Mutating a minibinder against a Pelagicoccus STAS/SEC14 domain-containing protein

The target is a STAS/SEC14 domain-containing protein from Pelagicoccus.

Target sequence: MPFENTWEDRGYYSRFWGIVPEWEIDVMNREFSDDPRCDTARYQIFDGTDIEAFAVTEREIKKIASNDIGVESYLKNISVALVGSKPEIKAAYQQYVETCQKVNKTWTFRIFDTLAEARQWLQA

Starting binder: MDKEEKKEKYKKEIYELIKEFGLLDEFDIKDVERKVDDLADMDENGDELLEEYKKAFRRILRRIKRQRQ

Folding the sequences together gives this model.
Amino acid sequence: MPFENTWEDRGYYSRFWGIVPEWEIDVMNREFSDDPRCDTARYQIFDGTDIEAFAVTEREIKKIASNDIGVESYLKNISVALVGSKPEIKAAYQQYVETCQKVNKTWTFRIFDTLAEARQWLQA
Amino acid sequence: MDKEEKKEKYKKEIYELIKEFGLLDEFDIKDVERKVDDLADMDENGDELLEEYKKAFRRILRRIKRQRQ
């Protein structure tokens, strides 16, 4: 599998690499929300340090965001850290965050160049 | 179906879905209705975003129900 997911004491860590299609992100999202540990989670880290490119359309980004908006109907106040330094990866992150922030009122989204910065923000 | 009819259709469907699972007390219905309105306004060509929202909602309801057995 071109990604890996890890439950942490207070959150969820996902690492992706290479070319990332929508279905991989969908699997990660389902694994998070299907697990009762998400009920006490305070953060998600999407670690894209080694992502070369997303293979997703603008329409698929909106669908990914719509799924997270659905989860936010139940699970409030999650901090989401999106990690990646490449400009095209940051641009995809910004599009996703913009869509979520139109609707999702309780989750906080931030984009970081490095995992270390993200973990310092989350104190994780 | 026009946008306002679509909004009312999905609000009703999601409300009935929550009720079917017996979980009305677990959700802020006004928050759900606002999310339906916002997603309908973003989806210029159909109901695809609302269908994604409803699918995620149904998955969550099923998990909560199983967890509380």

Every structure and outcome below is a model's prediction, and none has been measured in the laboratory.

The first candidate, Met42Tyr + Ala56Gly, comes out level with the starting binder, which remains the incumbent. In binder helix 2, Tyr42 keeps methionine's contacts with target Thr99 and Lys102, trades Val103 for Lys62, and hydrogen-bonds to Thr99. In helix 3, Gly56 only grazes target Asn67 and Gly70, where alanine rested. Gains and losses may cancel.

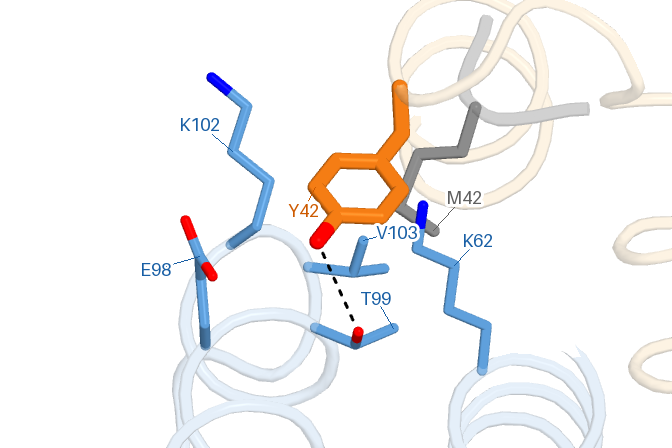
Met42Tyr near target Lys62, Thr99, Lys102 and Val103, with the old side chain gray, the new one orange and target residues blue. Only one of the repeated predictions is pictured each time, with dashes for its possible hydrogen bonds; the text counts only contacts that most of the models share.

Met42His + Tyr53Arg is predicted to be severely damaging, and no reliable bound arrangement emerges. The incumbent's Tyr53, in helix 3, lies against target Ile69 and Gly70 and hydrogen-bonds to Ser73. A flexible, charged arginine probably suits this uncharged patch poorly, though His42 may share the blame.

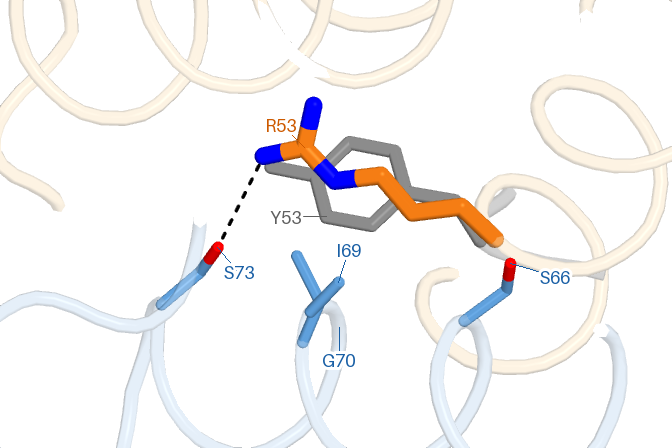
Tyr53Arg beside target Ile69, Gly70 and Ser73.

Phe27Val + Arg63Met comes out ahead in the prediction and becomes the incumbent. Met63, in helix 3, gives up arginine's bonds to target Asp39 and the Ser33 backbone, but lies along Asp34, Asp35 and now Pro36, whose ring suits a nonpolar partner. The smaller loop residue Val27 largely withdraws from target Ser73 and Tyr74, while neighboring Glu26 gains a hydrogen bond to that tyrosine. Either mutation could supply the benefit.

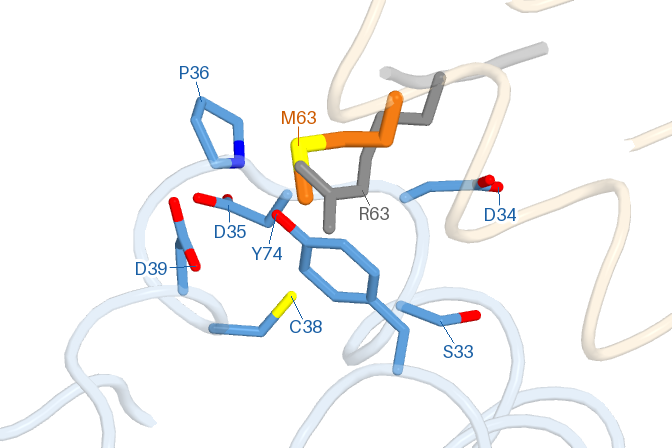
Arg63Met among target Ser33, Asp34, Asp35, Pro36 and Asp39.

With Glu48Asp + Tyr53Phe, the design falls behind. In helix 3, Glu48 forms salt bridges with target Arg59 and Lys63, but the shorter aspartate reaches only Arg59. Phe53 still covers target Ile69 and Gly70, yet lacks the hydroxyl that bonds to Ser73. Both lost polar links may matter.

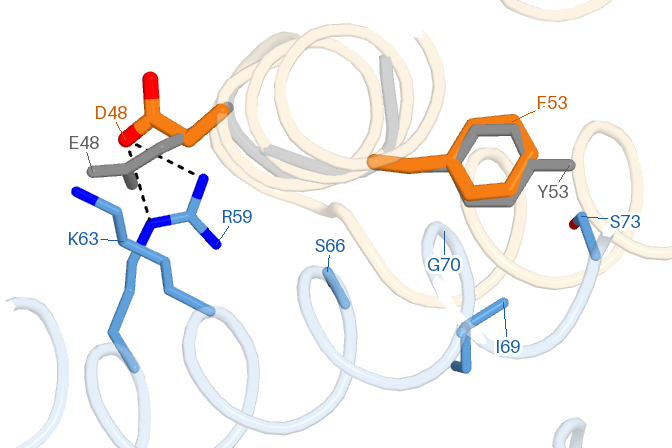
Glu48Asp and Tyr53Phe with target Arg59, Lys63, Ile69, Gly70 and Ser73.

Val27Met + Asp31Lys is predicted to be damaging. Met27 settles against target Tyr74, but binder Glu26 loses its bond there. In helix 2, reversing the charge of Asp31 removes its salt bridge to target Lys76, and the lysine finds no lasting partner despite the nearby target Glu72.

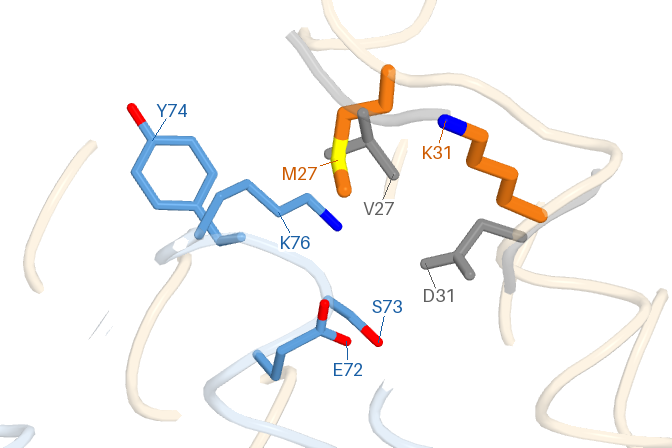
Val27Met and Asp31Lys near target Glu72, Tyr74 and Lys76.

Tyr53Lys + Arg68Leu comes out far behind, without a dependable model of the complex. Leucine cannot make Arg68's hydrogen bond to target Tyr74. Meanwhile, a positive charge again replaces the binder's ring at position 53, strengthening the suspicion that this site needs an aromatic residue.

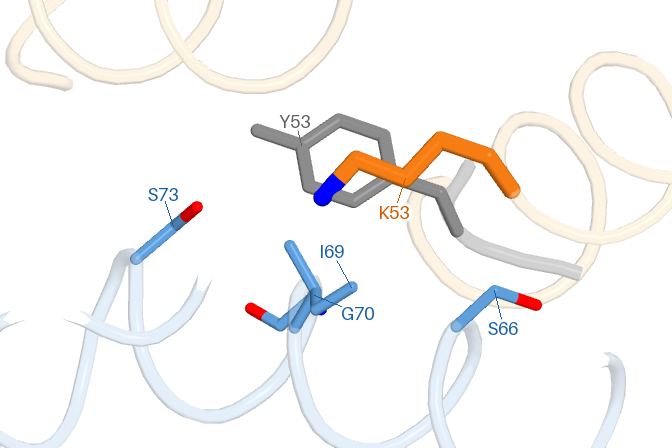
Tyr53Lys beside target Ile69, Gly70 and Ser73.

For Arg59Lys + Ile64Asp, both in helix 3, the prediction is a large setback. Lys59 preserves the salt bridge to target Asp34 but touches less of the surrounding surface. Asp64 retains target Tyr74 and loses isoleucine's contact with Asp39, plausibly because the two carboxylates repel.

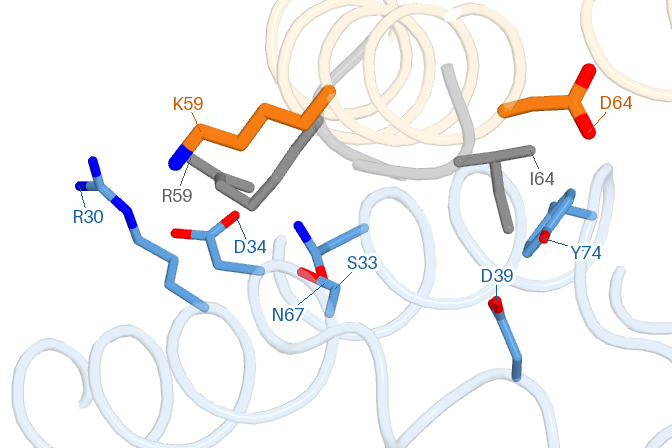
Arg59Lys and Ile64Asp with target Arg30, Asp34, Asp39 and Tyr74.

Met42Ala + Ile64Leu also trails by a wide margin. Ala42 loses what light contact methionine has with the target in this incumbent. Leu64 keeps target Tyr74 but misses Asp39, and binder Glu26 no longer bonds to Tyr74. Leucine is as hydrophobic as isoleucine, so shape may matter here beyond charge.

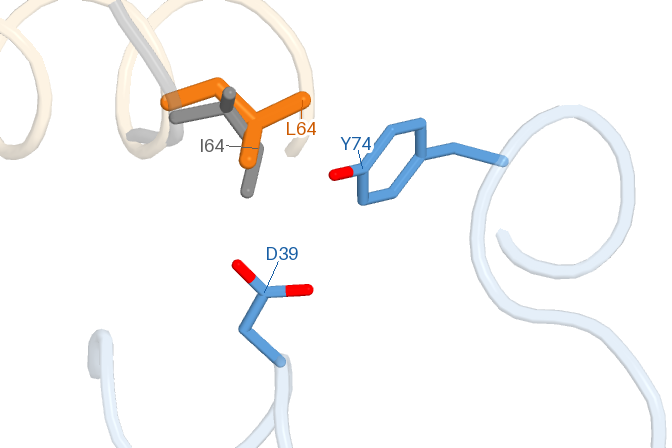
Ile64Leu next to target Asp39 and Tyr74.

Lys35Arg + Met63Leu comes out behind. Leu63 touches the same target residues as methionine. Arg35, in helix 2, keeps the salt bridge to target Glu72 but shifts from Ser73 and Val103 toward Lys105. Binder Leu39 also leaves target Ile69, and the Glu26 bond disappears, so the cost may lie in these small rearrangements.

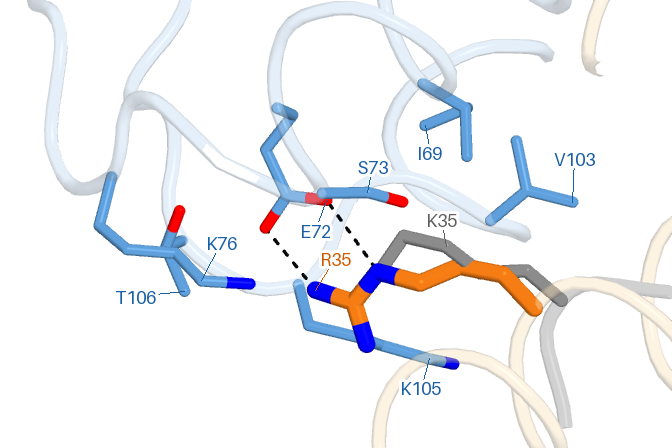
Lys35Arg among target Ile69, Glu72, Ser73, Val103 and Lys105.

The prediction for Lys35Met + Glu48Ile is unfavorable. Met35 still meets target Ile69 and Ser73, and Ile48 still meets target Arg59 and Lys63. Being uncharged, however, they forfeit the salt bridges from position 35 to target Glu72 and from position 48 to both basic residues.

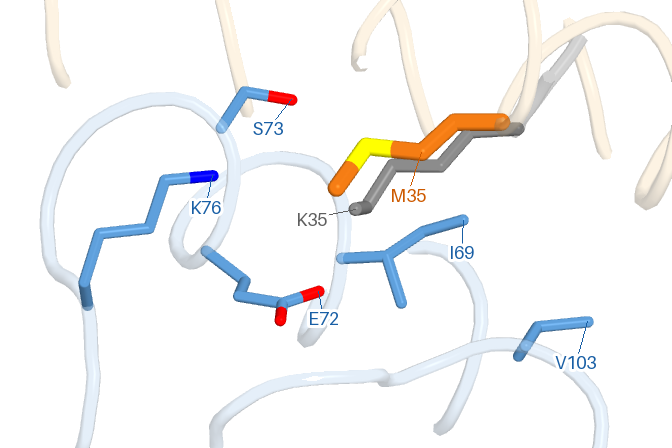
Lys35Met near target Ile69, Glu72, Ser73 and Val103.

Lys35Met + Ala56Gly is predicted to be tolerated, and the incumbent stays. Met35 lies against target Ser73 and Val103, while binder Arg34 gains a hydrogen bond to the Val103 backbone. The bridge to target Glu72 thus appears dispensable. This points to Glu48Ile as the previous candidate's liability, unless Gly56 is compensating here.

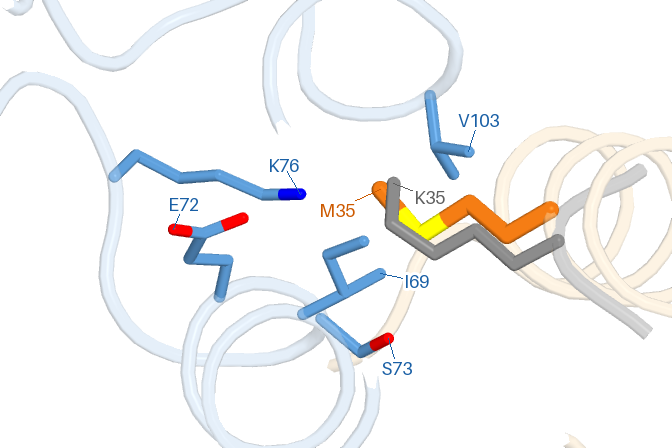
Lys35Met with target Glu72, Ser73, Lys76 and Val103.

Asp31Asn + Glu48Tyr falls behind in the prediction. Asn31 reduces the salt bridge with target Lys76 to a hydrogen bond. Tyr48 rests against target Arg59 and Lys63 without balancing their charge. Each replacement of Glu48 has lost the Lys63 bridge and accompanied a setback, suggesting that both length and negative charge count.

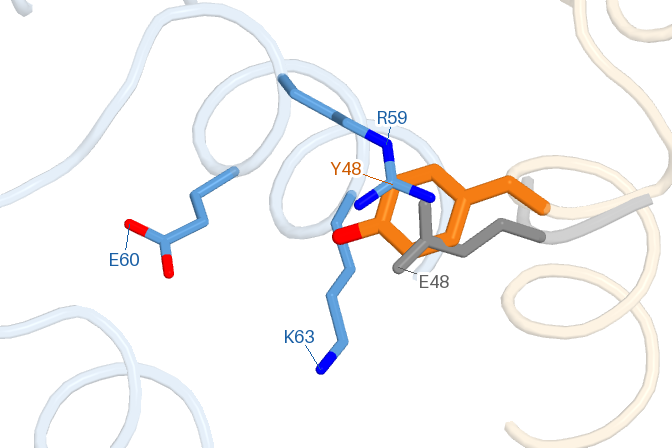
Glu48Tyr facing target Arg59 and Lys63.

Leu39Ser + Glu52Tyr makes no appreciable difference and is not retained. Ser39, in helix 2, exchanges leucine's nonpolar contact with target Ile69 for a hydrogen bond to Ser66. Tyr52, in helix 3, hydrogen-bonds to target Lys63 and removes a negative charge near target Asp26. Both positions seem adaptable.

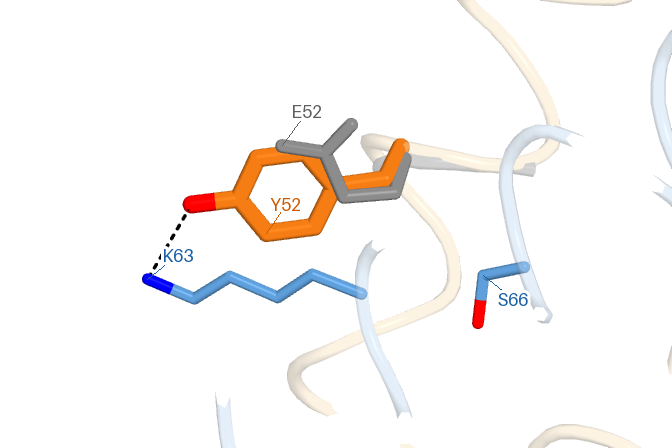
Glu52Tyr beside target Lys63 and Ser66.

Glu26Tyr + Arg59Trp is predicted to be damaging. Tyr26 merely brushes target Tyr74, to which glutamate hydrogen-bonds. Trp59 covers target Arg30, Ser33 and Asp34 and bonds to the Arg30 backbone, but sacrifices the Asp34 salt bridge. Relieving the repulsion from target Arg30 apparently does not make up for these losses.

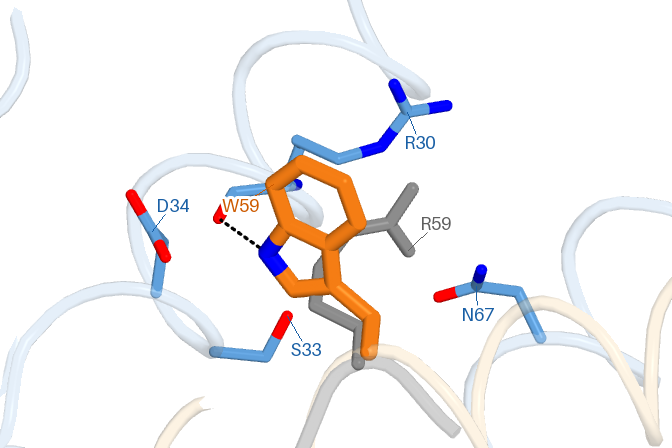
Arg59Trp with target Arg30, Ser33 and Asp34.

Ile64Thr + Arg68Phe comes out far behind. Thr64 is branched like isoleucine but smaller and more polar, and it too loses target Asp39. Phe68 scarcely reaches target Tyr74, which loses its hydrogen bonds from both binder Arg68 and Glu26. Every substitution of Ile64 has accompanied a large decline, although never as a lone mutation.

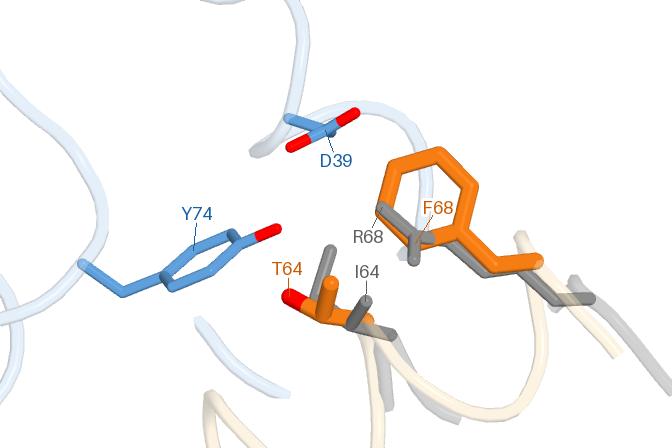
Ile64Thr and Arg68Phe near target Asp39 and Tyr74.

Gly46Pro + Ala56Gly is predicted to be advantageous and becomes the incumbent. Neither glycine nor proline at position 46 makes lasting contact with the target. Gly56 only skims target Asn67, Gly70 and Val71, and binder Arg34 again bonds to the target's Val103 backbone. The contacts do not readily explain the gain. Proline may stiffen the beginning of helix 3, but neither mutation is tested alone, and Ala56Gly brings no net benefit in its earlier pairings.

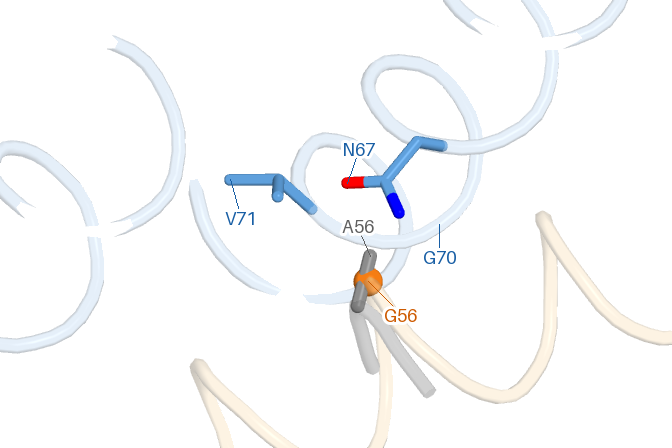
Ala56Gly opposite target Asn67, Gly70 and Val71.

Phe57Ile + Ile60Val comes out behind the new incumbent. In helix 3, Ile57 keeps phenylalanine's contacts with target Gly70 and Ser73, while Val60 holds Tyr74 and trades Val71 for Leu75. The binder's Glu26 and Arg59 lose hydrogen bonds to target Tyr74 and Asn67, respectively. The smaller side chains probably fill this surface less well.

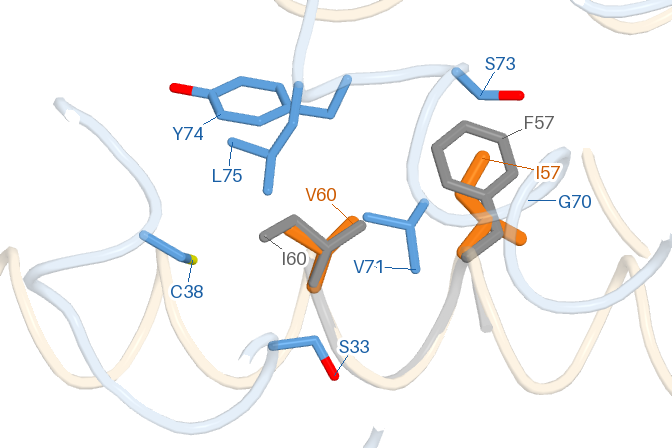
Phe57Ile and Ile60Val with target Gly70, Val71, Ser73, Tyr74 and Leu75.

The best design overall carries Phe27Val + Gly46Pro + Ala56Gly + Arg63Met. It comes out far ahead of the starting binder in the prediction, with a confidently modelled interface.

Final binder: MDKEEKKEKYKKEIYELIKEFGLLDEVDIKDVERKVDDLADMDENPDELLEEYKKGFRRILRMIKRQRQ

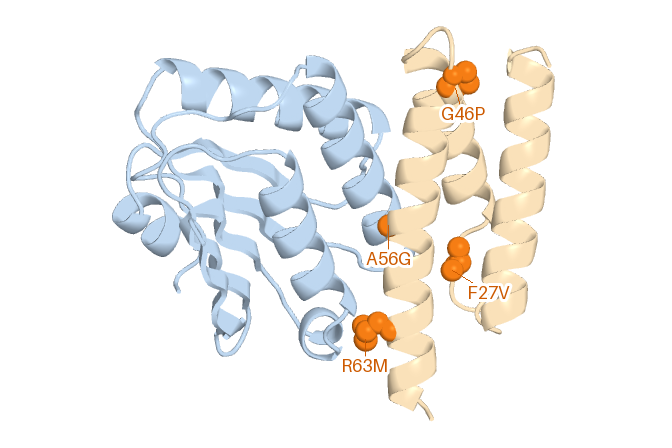
The final complex, with the target pale blue, the binder pale orange and side chains that differ from the start as orange spheres.

The predictions favor a binder whose helix 3 covers the target from Ile69 to Tyr74 with aromatic and branched hydrophobic side chains. These are Tyr53, with its hydroxyl on target Ser73, along with Phe57, Ile60 and Ile64, which also reaches target Asp39. Binder Met63 supplies a nonpolar partner for target Pro36, and Glu26 and Arg68 hydrogen-bond to target Tyr74.

Around this core, the predictions favor Glu48 opposite target Arg59 and Lys63, Asp31 opposite target Lys76, and the binder's own Arg59 near target Asp34. Binder positions 35, 39, 42 and 52 accept some substitutions, and glycine fits at 56. Because mutations come in pairs, individual preferences remain inferences. The changes they most discourage are a positive charge at 53, replacement of Ile64 even by leucine, shortening or neutralizing Glu48, and loss of the hydrogen bonds to target Tyr74.